# Minibinder variants against an Asgard ribonuclease P protein

The binder covered an exposed strand of ribonuclease P protein component 1 from the Asgard group, together with a tyrosine on the following helix, a loop near the N terminus and a basic C-terminal loop. All structures were computed, and every statement about binding is a prediction from those models rather than a measurement.

Target sequence: MTITPRNLIGHELVGLKAHVCDSRDPTLICRSGKIIGESKEMITLDTDTGNVLLPKSVCVFDITLPDRTVVRVDGEYLQGRPEDRLKKRLSRRW

Starting 65-residue minibinder: GGPPRYYAETIFDKNGNPLGTIALPLSLRLSPAEVEREVRKEFPKASDASVRRFVREYMKAVRNQ

This is the structural model for those sequences.
Amino acid sequence: MTITPRNLIGHELVGLKAHVCDSRDPTLICRSGKIIGESKEMITLDTDTGNVLLPKSVCVFDITLPDRTVVRVDGEYLQGRPEDRLKKRLSRRW
Amino acid sequence: GGPPRYYAETIFDKNGNPLGTIALPLSLRLSPAEVEREVRKEFPKASDASVRRFVREYMKAVRNQ
């Protein structure tokens, strides 16, 4: 299935380029590179200065699709494995 | 990379159940009313809170271009 802006949230992310455009942890802002790993809660980014582990829930990402389209998505909606993201209920967090 | 071309988010109903995802083009610089109309058109059961959050974040993304 071709990855599109609409299906990105339910798609595997490894192999896509990501840029952190905002984060609650300011040291993560502007980190950029290829996504080389993903777990339920974390993205591993291969940057020019080494691998960086990014908590999904604190970052807003600009993700570059294979056709070079860039999609902004809050990492809150990327939590979980791809098959689980479209099933997750919204809940309050503390 | 260039500026983002789309903003994407999951939309929820009033019970917190996911209805699906929507991606709207940032290049069109839709107004708040136009964004709300697009979200409600695709997801008639979208909660008011989910629609308001999408509109807020879309407009923030447009301003940051």
């Amino acid at each position: 299935m071709t990855i599109t802006p609409r299906n990105l949230i339910g798609h595997e992310l490894v192999g896509l380029k990501a840029h952190v455009c905002d984060s609650r942890d300011p040291t993560l802002i502007c980190r950029s590179g290829k996504i080389i790993g993903e777990s339920k809660e974390m993205i591993t980014l291969d940057t020019d200065t080494g691998n960086v582990l990014l908590p999904k829930s604190v970052c807003v990402f600009d993700i570059t699709l294979p056709d070079r389209t860039v999609v902004r998505v809050d990492g809150e909606y990327l939590q979980g494995r791809p098959e689980d993201r479209l099933k997750k209920r919204l809940s309050r967090r503390w | 990379g260039g500026p983002p071309r789309y903003y994407a988010e999951t939309i929820f109903d009033k019970n917190g159940n996911p209805l699906g995802t929507i991606a709207l083009p940032l290049s069109l610089r839709l107004s708040p009313a136009e964004v709300e109309r697009e979200v409600r058109k695709e997801f008639p059961k979208a909660s008011d809170a989910s629609v308001r959050r999408f509109v807020r974040e879309y407009m923030k993304a447009v301003r940051n271009q």

In the starting model, the binder's first strand paired with the target strand through backbone hydrogen bonds to V70 and R72. The following binder loop lay along target L86 to L90, and the second strand met target P5, R6 and I9. Each step mutated the current lead, initially this design.

## Step 1: Y7K

Y7K likely disfavored complex formation by a large margin. Y7, in the binder's first strand, had rested against target R72, and the variant could not be placed reliably. Lysine removed an aromatic face suited to arginine and may have added charge repulsion.

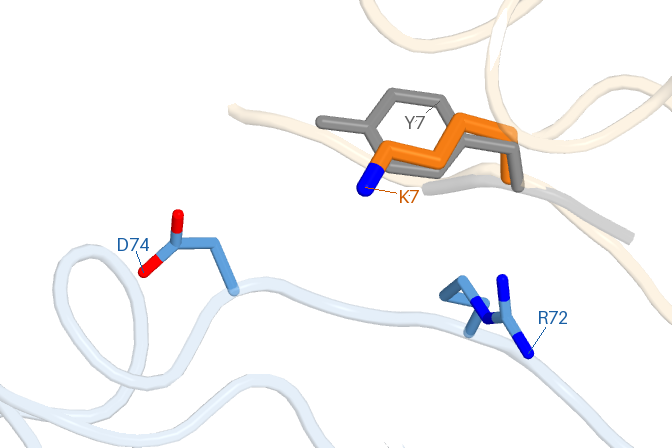
Y7K laid onto the earlier pose, with the old side chain gray, the new one orange and target R72 and D74 blue. Each close-up shows one of several predicted models, with close polar atoms joined by dashes; a bond that most other predictions lack is treated as absent in the text.

## Step 2: Y6V

After Y6V, the binder showed a large predicted loss in affinity relative to the current lead. Binder Y6 had contacted target P5, T69 and V71 while its backbone paired with V70 and R72. No dependable complex emerged, perhaps because valine was too short to span that patch.

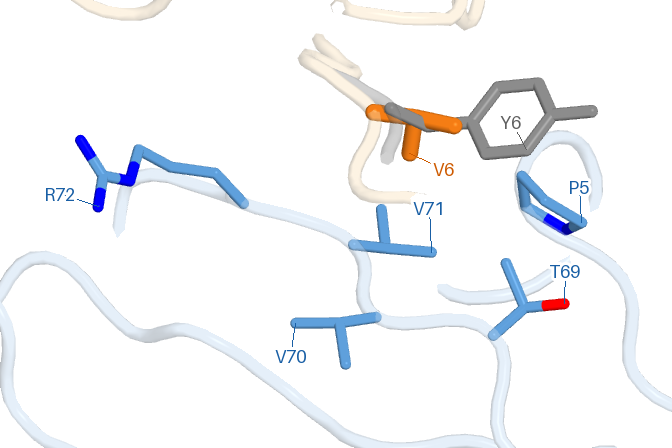
Y6V on the earlier pose, with target P5, T69, V70, V71 and R72.

## Step 3: A8D

The binder bearing A8D fell far short of the current lead in predicted binding. Binder A8 had shared a backbone hydrogen bond with target R72, whereas the variant's position was uncertain. Aspartate favors strands poorly, and its charge may have been costly in this confined site.

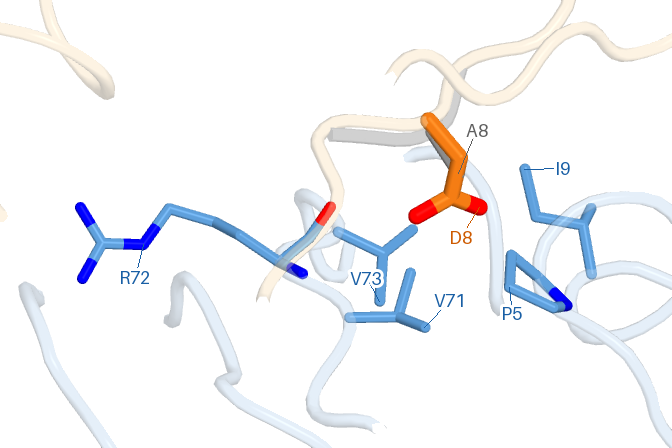
A8D on the earlier pose, with target P5, I9, V71, R72 and V73.

## Step 4: F12Y and V39I

With F12Y and V39I applied, modelled binding was greatly reduced. F12, in the binder's first strand, had touched target Y77 and L90, while V39, in its first helix, had no lasting target contact. The variant adopted no reliable pose, and the effects of the added hydroxyl and the bulkier helix residue could not be separated.

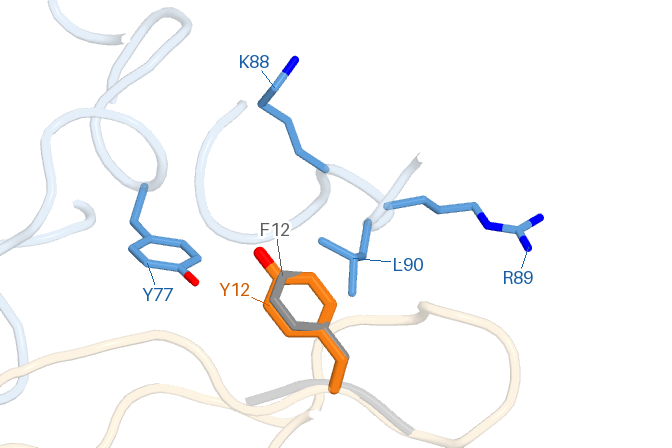
F12Y on the earlier pose, with target Y77, K88, R89 and L90.

## Step 5: P18R

P18R was predicted to disfavor complex formation strongly. The binder's loop proline had nestled against target L86, K87, K88 and R89, and the variant lacked a convincing placement. A long, charged side chain may have fitted poorly where a compact ring had sat.

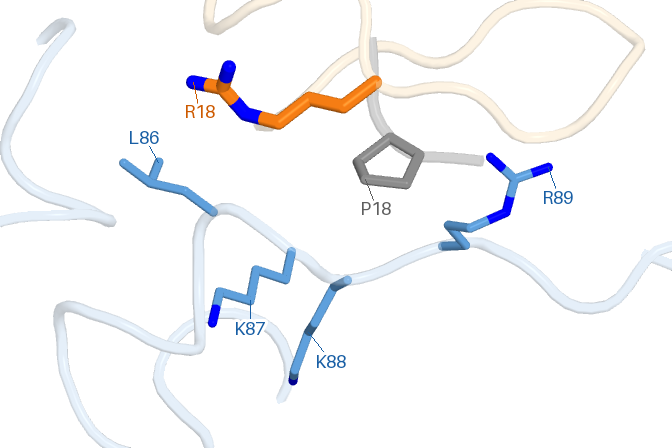
P18R with target L86, K87, K88 and R89.

## Step 6: E9Q

After E9Q, the binder showed a large gain in predicted affinity and became the current lead. Both side chains lay against target Y77 from the first strand, so removing the charge while retaining size and polarity plausibly helped. Elsewhere, binder P4 gained a backbone hydrogen bond with target V70, binder R53 a salt bridge with target E76, and binder N64 a backbone hydrogen bond to target R72.

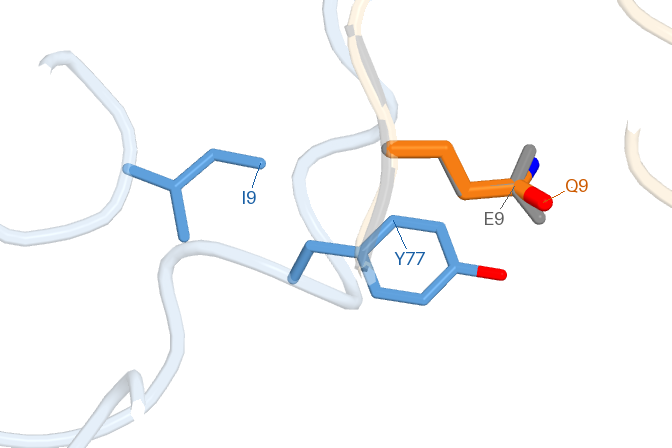
E9Q with target I9 and Y77.

## Step 7: N64Q

The binder bearing N64Q performed like the current lead in predicted binding and was not retained. In the binder's second helix, a side-chain hydrogen bond to target R72 replaced one from the backbone, apparently an even exchange.

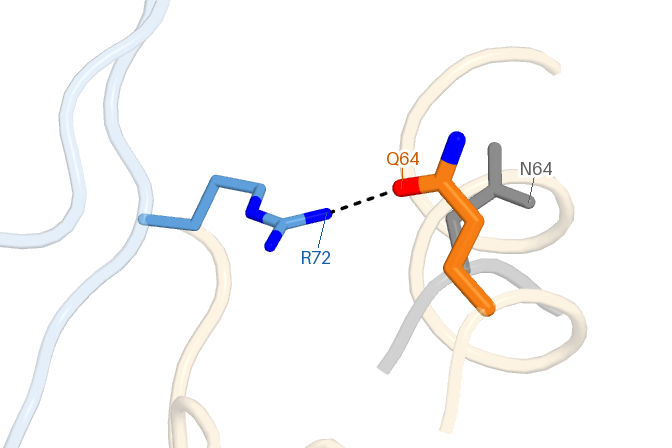
N64Q with target R72.

## Step 8: Q9W and P18E

With Q9W and P18E applied, binding was expected to be much weaker. Binder Q9 had contacted target Y77, and binder P18 the basic loop, but the variant could not be positioned with confidence. Both charges at position 18 had now accompanied large losses, although the bulky tryptophan could also have been responsible here.

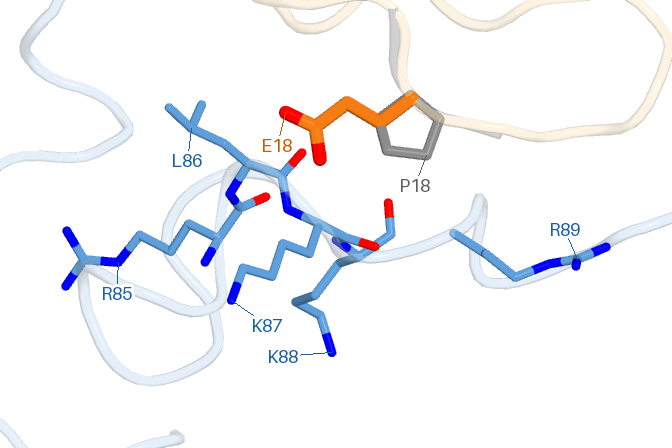
P18E on the earlier pose, with target R85 to R89.

## Step 9: E57A and N64Q

E57A and N64Q together favored complex formation in the model, and both entered the current lead. Binder Q64 again hydrogen-bonded to target R72, while position 57, in the same helix, had no steady target contact in either form. Binder P4 traded its hydrogen bond for packing against target D62, V70 and R72, and binder R5 lost its salt bridge to D62 and its packing against V70. Since N64Q alone had been neutral, E57A or the combination probably mattered, through an indirect route.

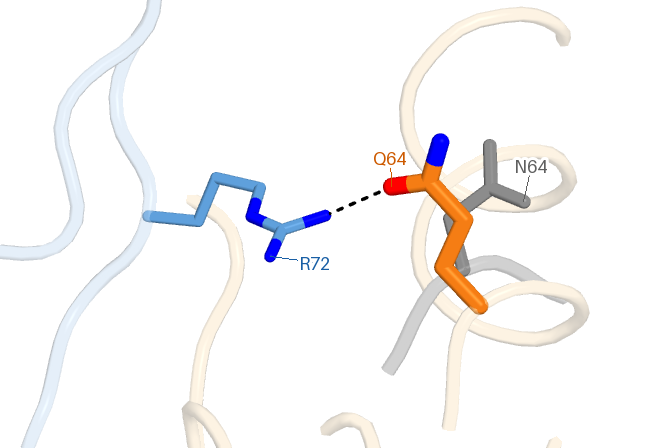
N64Q beside target R72.

## Step 10: A8L and A23L

After A8L and A23L, computed affinity dropped far below that of the current lead. Binder L8 kept the strand pairing and reached target L8, I9 and V71, while binder L23, in the second strand, still touched target P5. The binder's N-terminal contacts rearranged, with P4 losing its packing. One or both leucines may have crowded the interface despite the added contacts.

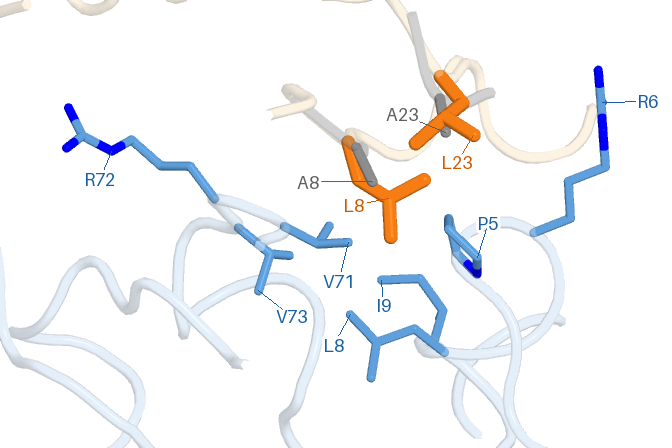
A8L and A23L with target residues including P5, L8, I9 and V71.

## Step 11: F12Y and P18A

The binder bearing F12Y and P18A matched the current lead in predicted binding and was not carried forward. Binder Y12 kept target Y77 and exchanged L90 for W94, while binder A18 touched only target L86, losing K87 and K88. A small, neutral residue thus seemed acceptable at position 18. The tolerance of tyrosine also cast suspicion on V39I in step 4, though the background differed.

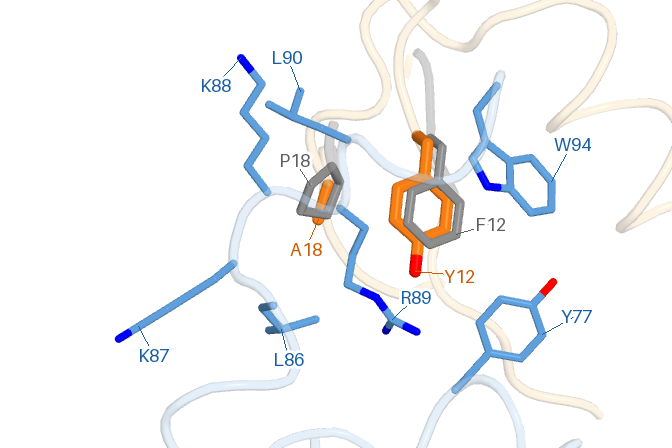
F12Y and P18A with target Y77, L86 to L90 and W94.

## Step 12: Y6T and T21I

With Y6T and T21I applied, predicted binding was sharply reduced. No trustworthy pose remained. Threonine, like valine earlier, probably could not replace the binder's Y6 ring against target P5, T69 and V71. Isoleucine also removed the hydroxyl through which T21, in the binder's second strand, had bonded to the backbone of target R6, so either mutation could have contributed.

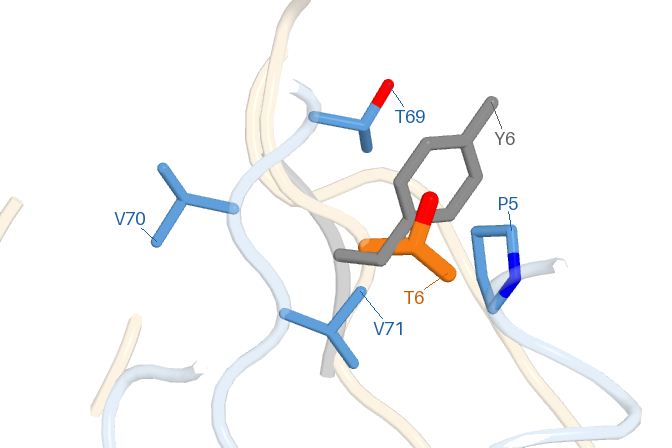
Y6T on the earlier pose, with target P5, T69, V70 and V71.

## Step 13: Q9L and T10V

Q9L and T10V were predicted to disfavor complex formation heavily. Both first-strand positions still touched target Y77, binder V10 added target I9, and binder T21 reached target L86. However, the hydrogen bond that Q9 made to target Y77 in the current lead disappeared, suggesting that extra nonpolar contact did not make up for the lost polar groups.

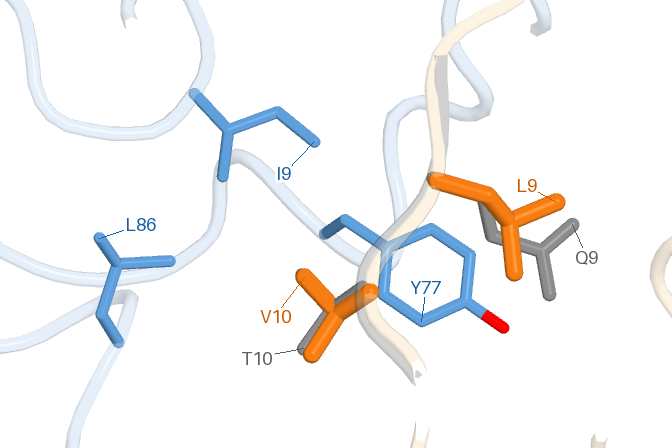
Q9L and T10V with target I9, Y77 and L86.

## Step 14: S27K and V35A

After S27K and V35A, the binder showed a gain in modelled affinity and became the current lead. Neither position 27, in a binder loop, nor position 35, in the first helix, contacted the target steadily before or after. Binder R5 gained packing against target T69, but the contacts did not clearly explain the improvement.

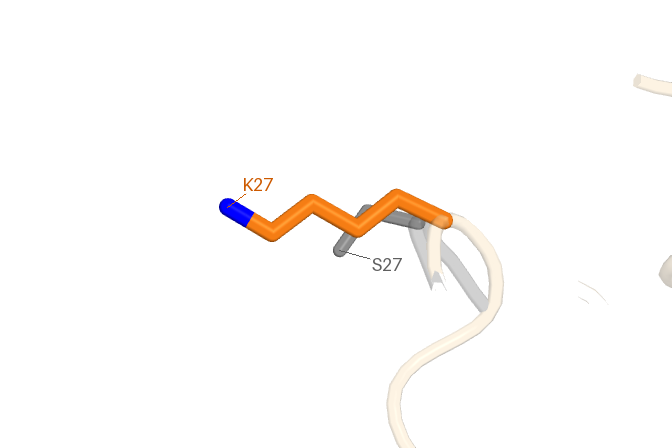
S27K, with no target residue near enough to be drawn.

## Step 15: F12Y and R53V

The binder bearing F12Y and R53V was predicted to perform like the current lead, which stayed in place. Binder Y12 added target W94 to its Y77 and L90 contacts, and the adjoining loop gained hydrogen bonds to target R89 and L90. R53, in the binder's second helix, had by then lain against target R92 and W94, whereas valine touched only W94. Relief of charge repulsion may have balanced the lost packing.

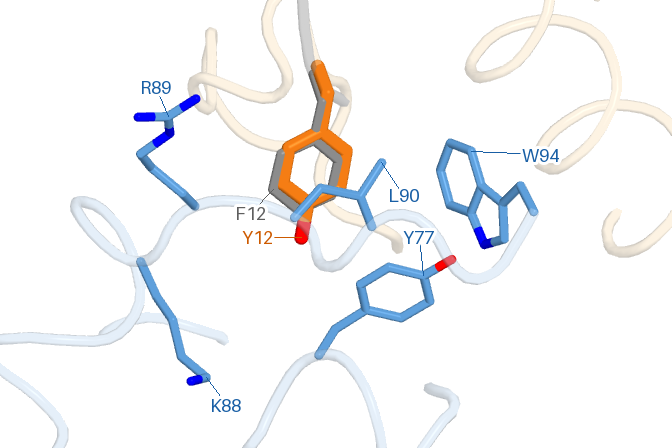
F12Y with target Y77, K88, R89, L90 and W94.

## Step 16: N15D and A61M

With N15D and A61M applied, predicted binding was reduced. Binder loop position 15 kept its backbone hydrogen bond to target R89, and M61, in the binder's second helix, pressed against target R72, which alanine had only grazed. These contacts did not account for the loss.

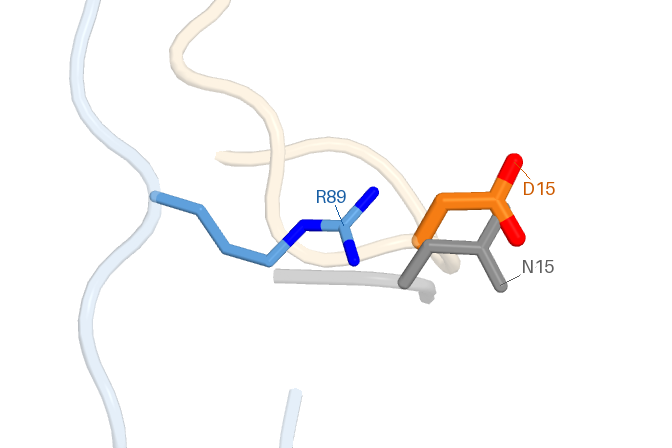
N15D with target R89.

## Step 17: E42P

E42P likely disfavored complex formation. E42, in the binder's first helix, had formed a salt bridge with target R6, whereas proline made no persistent contact. Loss of the charge pair, helix distortion or both could explain the result.

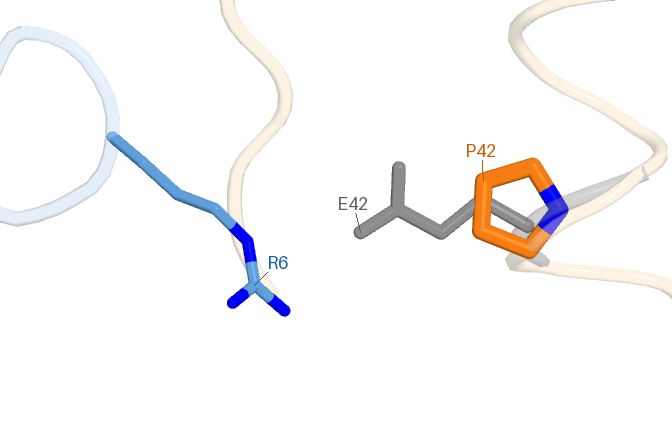
E42P with target R6.

## Step 18: Q9F and K60I

After Q9F and K60I, the binder showed a large loss in predicted affinity relative to the current lead. Binder F9 touched target Y77 without glutamine's hydrogen bond, and I60, in the binder's second helix, lost lysine's salt bridge to target D22. New hydrogen bonds to target D74, R89 and L90 apparently did not compensate.

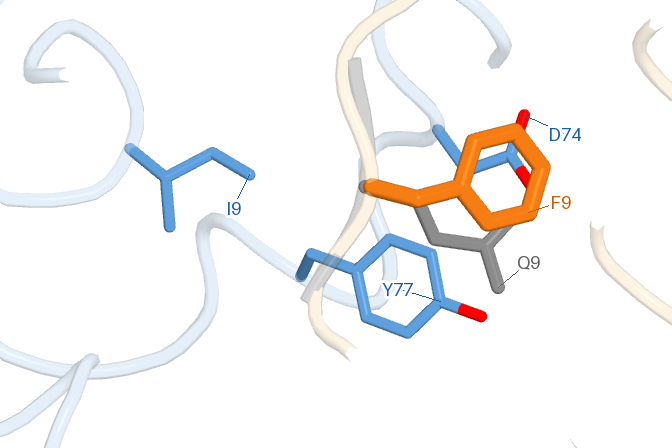
Q9F with target I9, D74 and Y77.

## The design with E9Q, S27K, V35A, E57A and N64Q

The variant from step 14 was the best overall, with a confidently modelled interface and far better predicted binding than the starting design.

Final sequence: GGPPRYYAQTIFDKNGNPLGTIALPLKLRLSPAEAEREVRKEFPKASDASVRRFVRAYMKAVRQQ

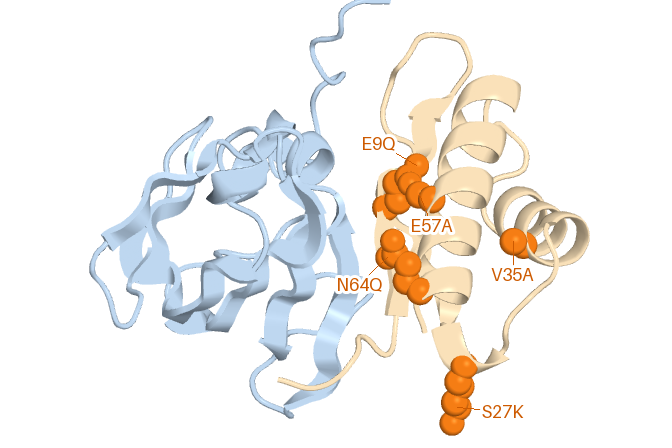
The final complex, with the target pale blue, the binder pale orange and side chains that differ from the start as orange spheres.

The predictions favored a binder whose residues 5 to 8 paired with the target backbone at V70 and R72, with tyrosines at binder positions 6 and 7 and a small alanine at 8. Against target Y77, they preferred neutral, polar glutamine at position 9, alongside threonine at 10 and an aromatic ring at 12. The target's basic loop accepted a compact, uncharged residue at binder position 18, and target R6 was best served by glutamate at 42. Binder T21, A23 and K60 also appeared worth keeping, although each was changed only alongside another residue.

The predictions argued against shortening binder Y6, placing lysine at 7 or proline at 42, and putting charge at 8, 9 or 18. Paired mutations that enlarged positions 8 and 23 or made position 9 hydrophobic also fared poorly, so close fit and matched polar partners appeared to matter more than added nonpolar contact.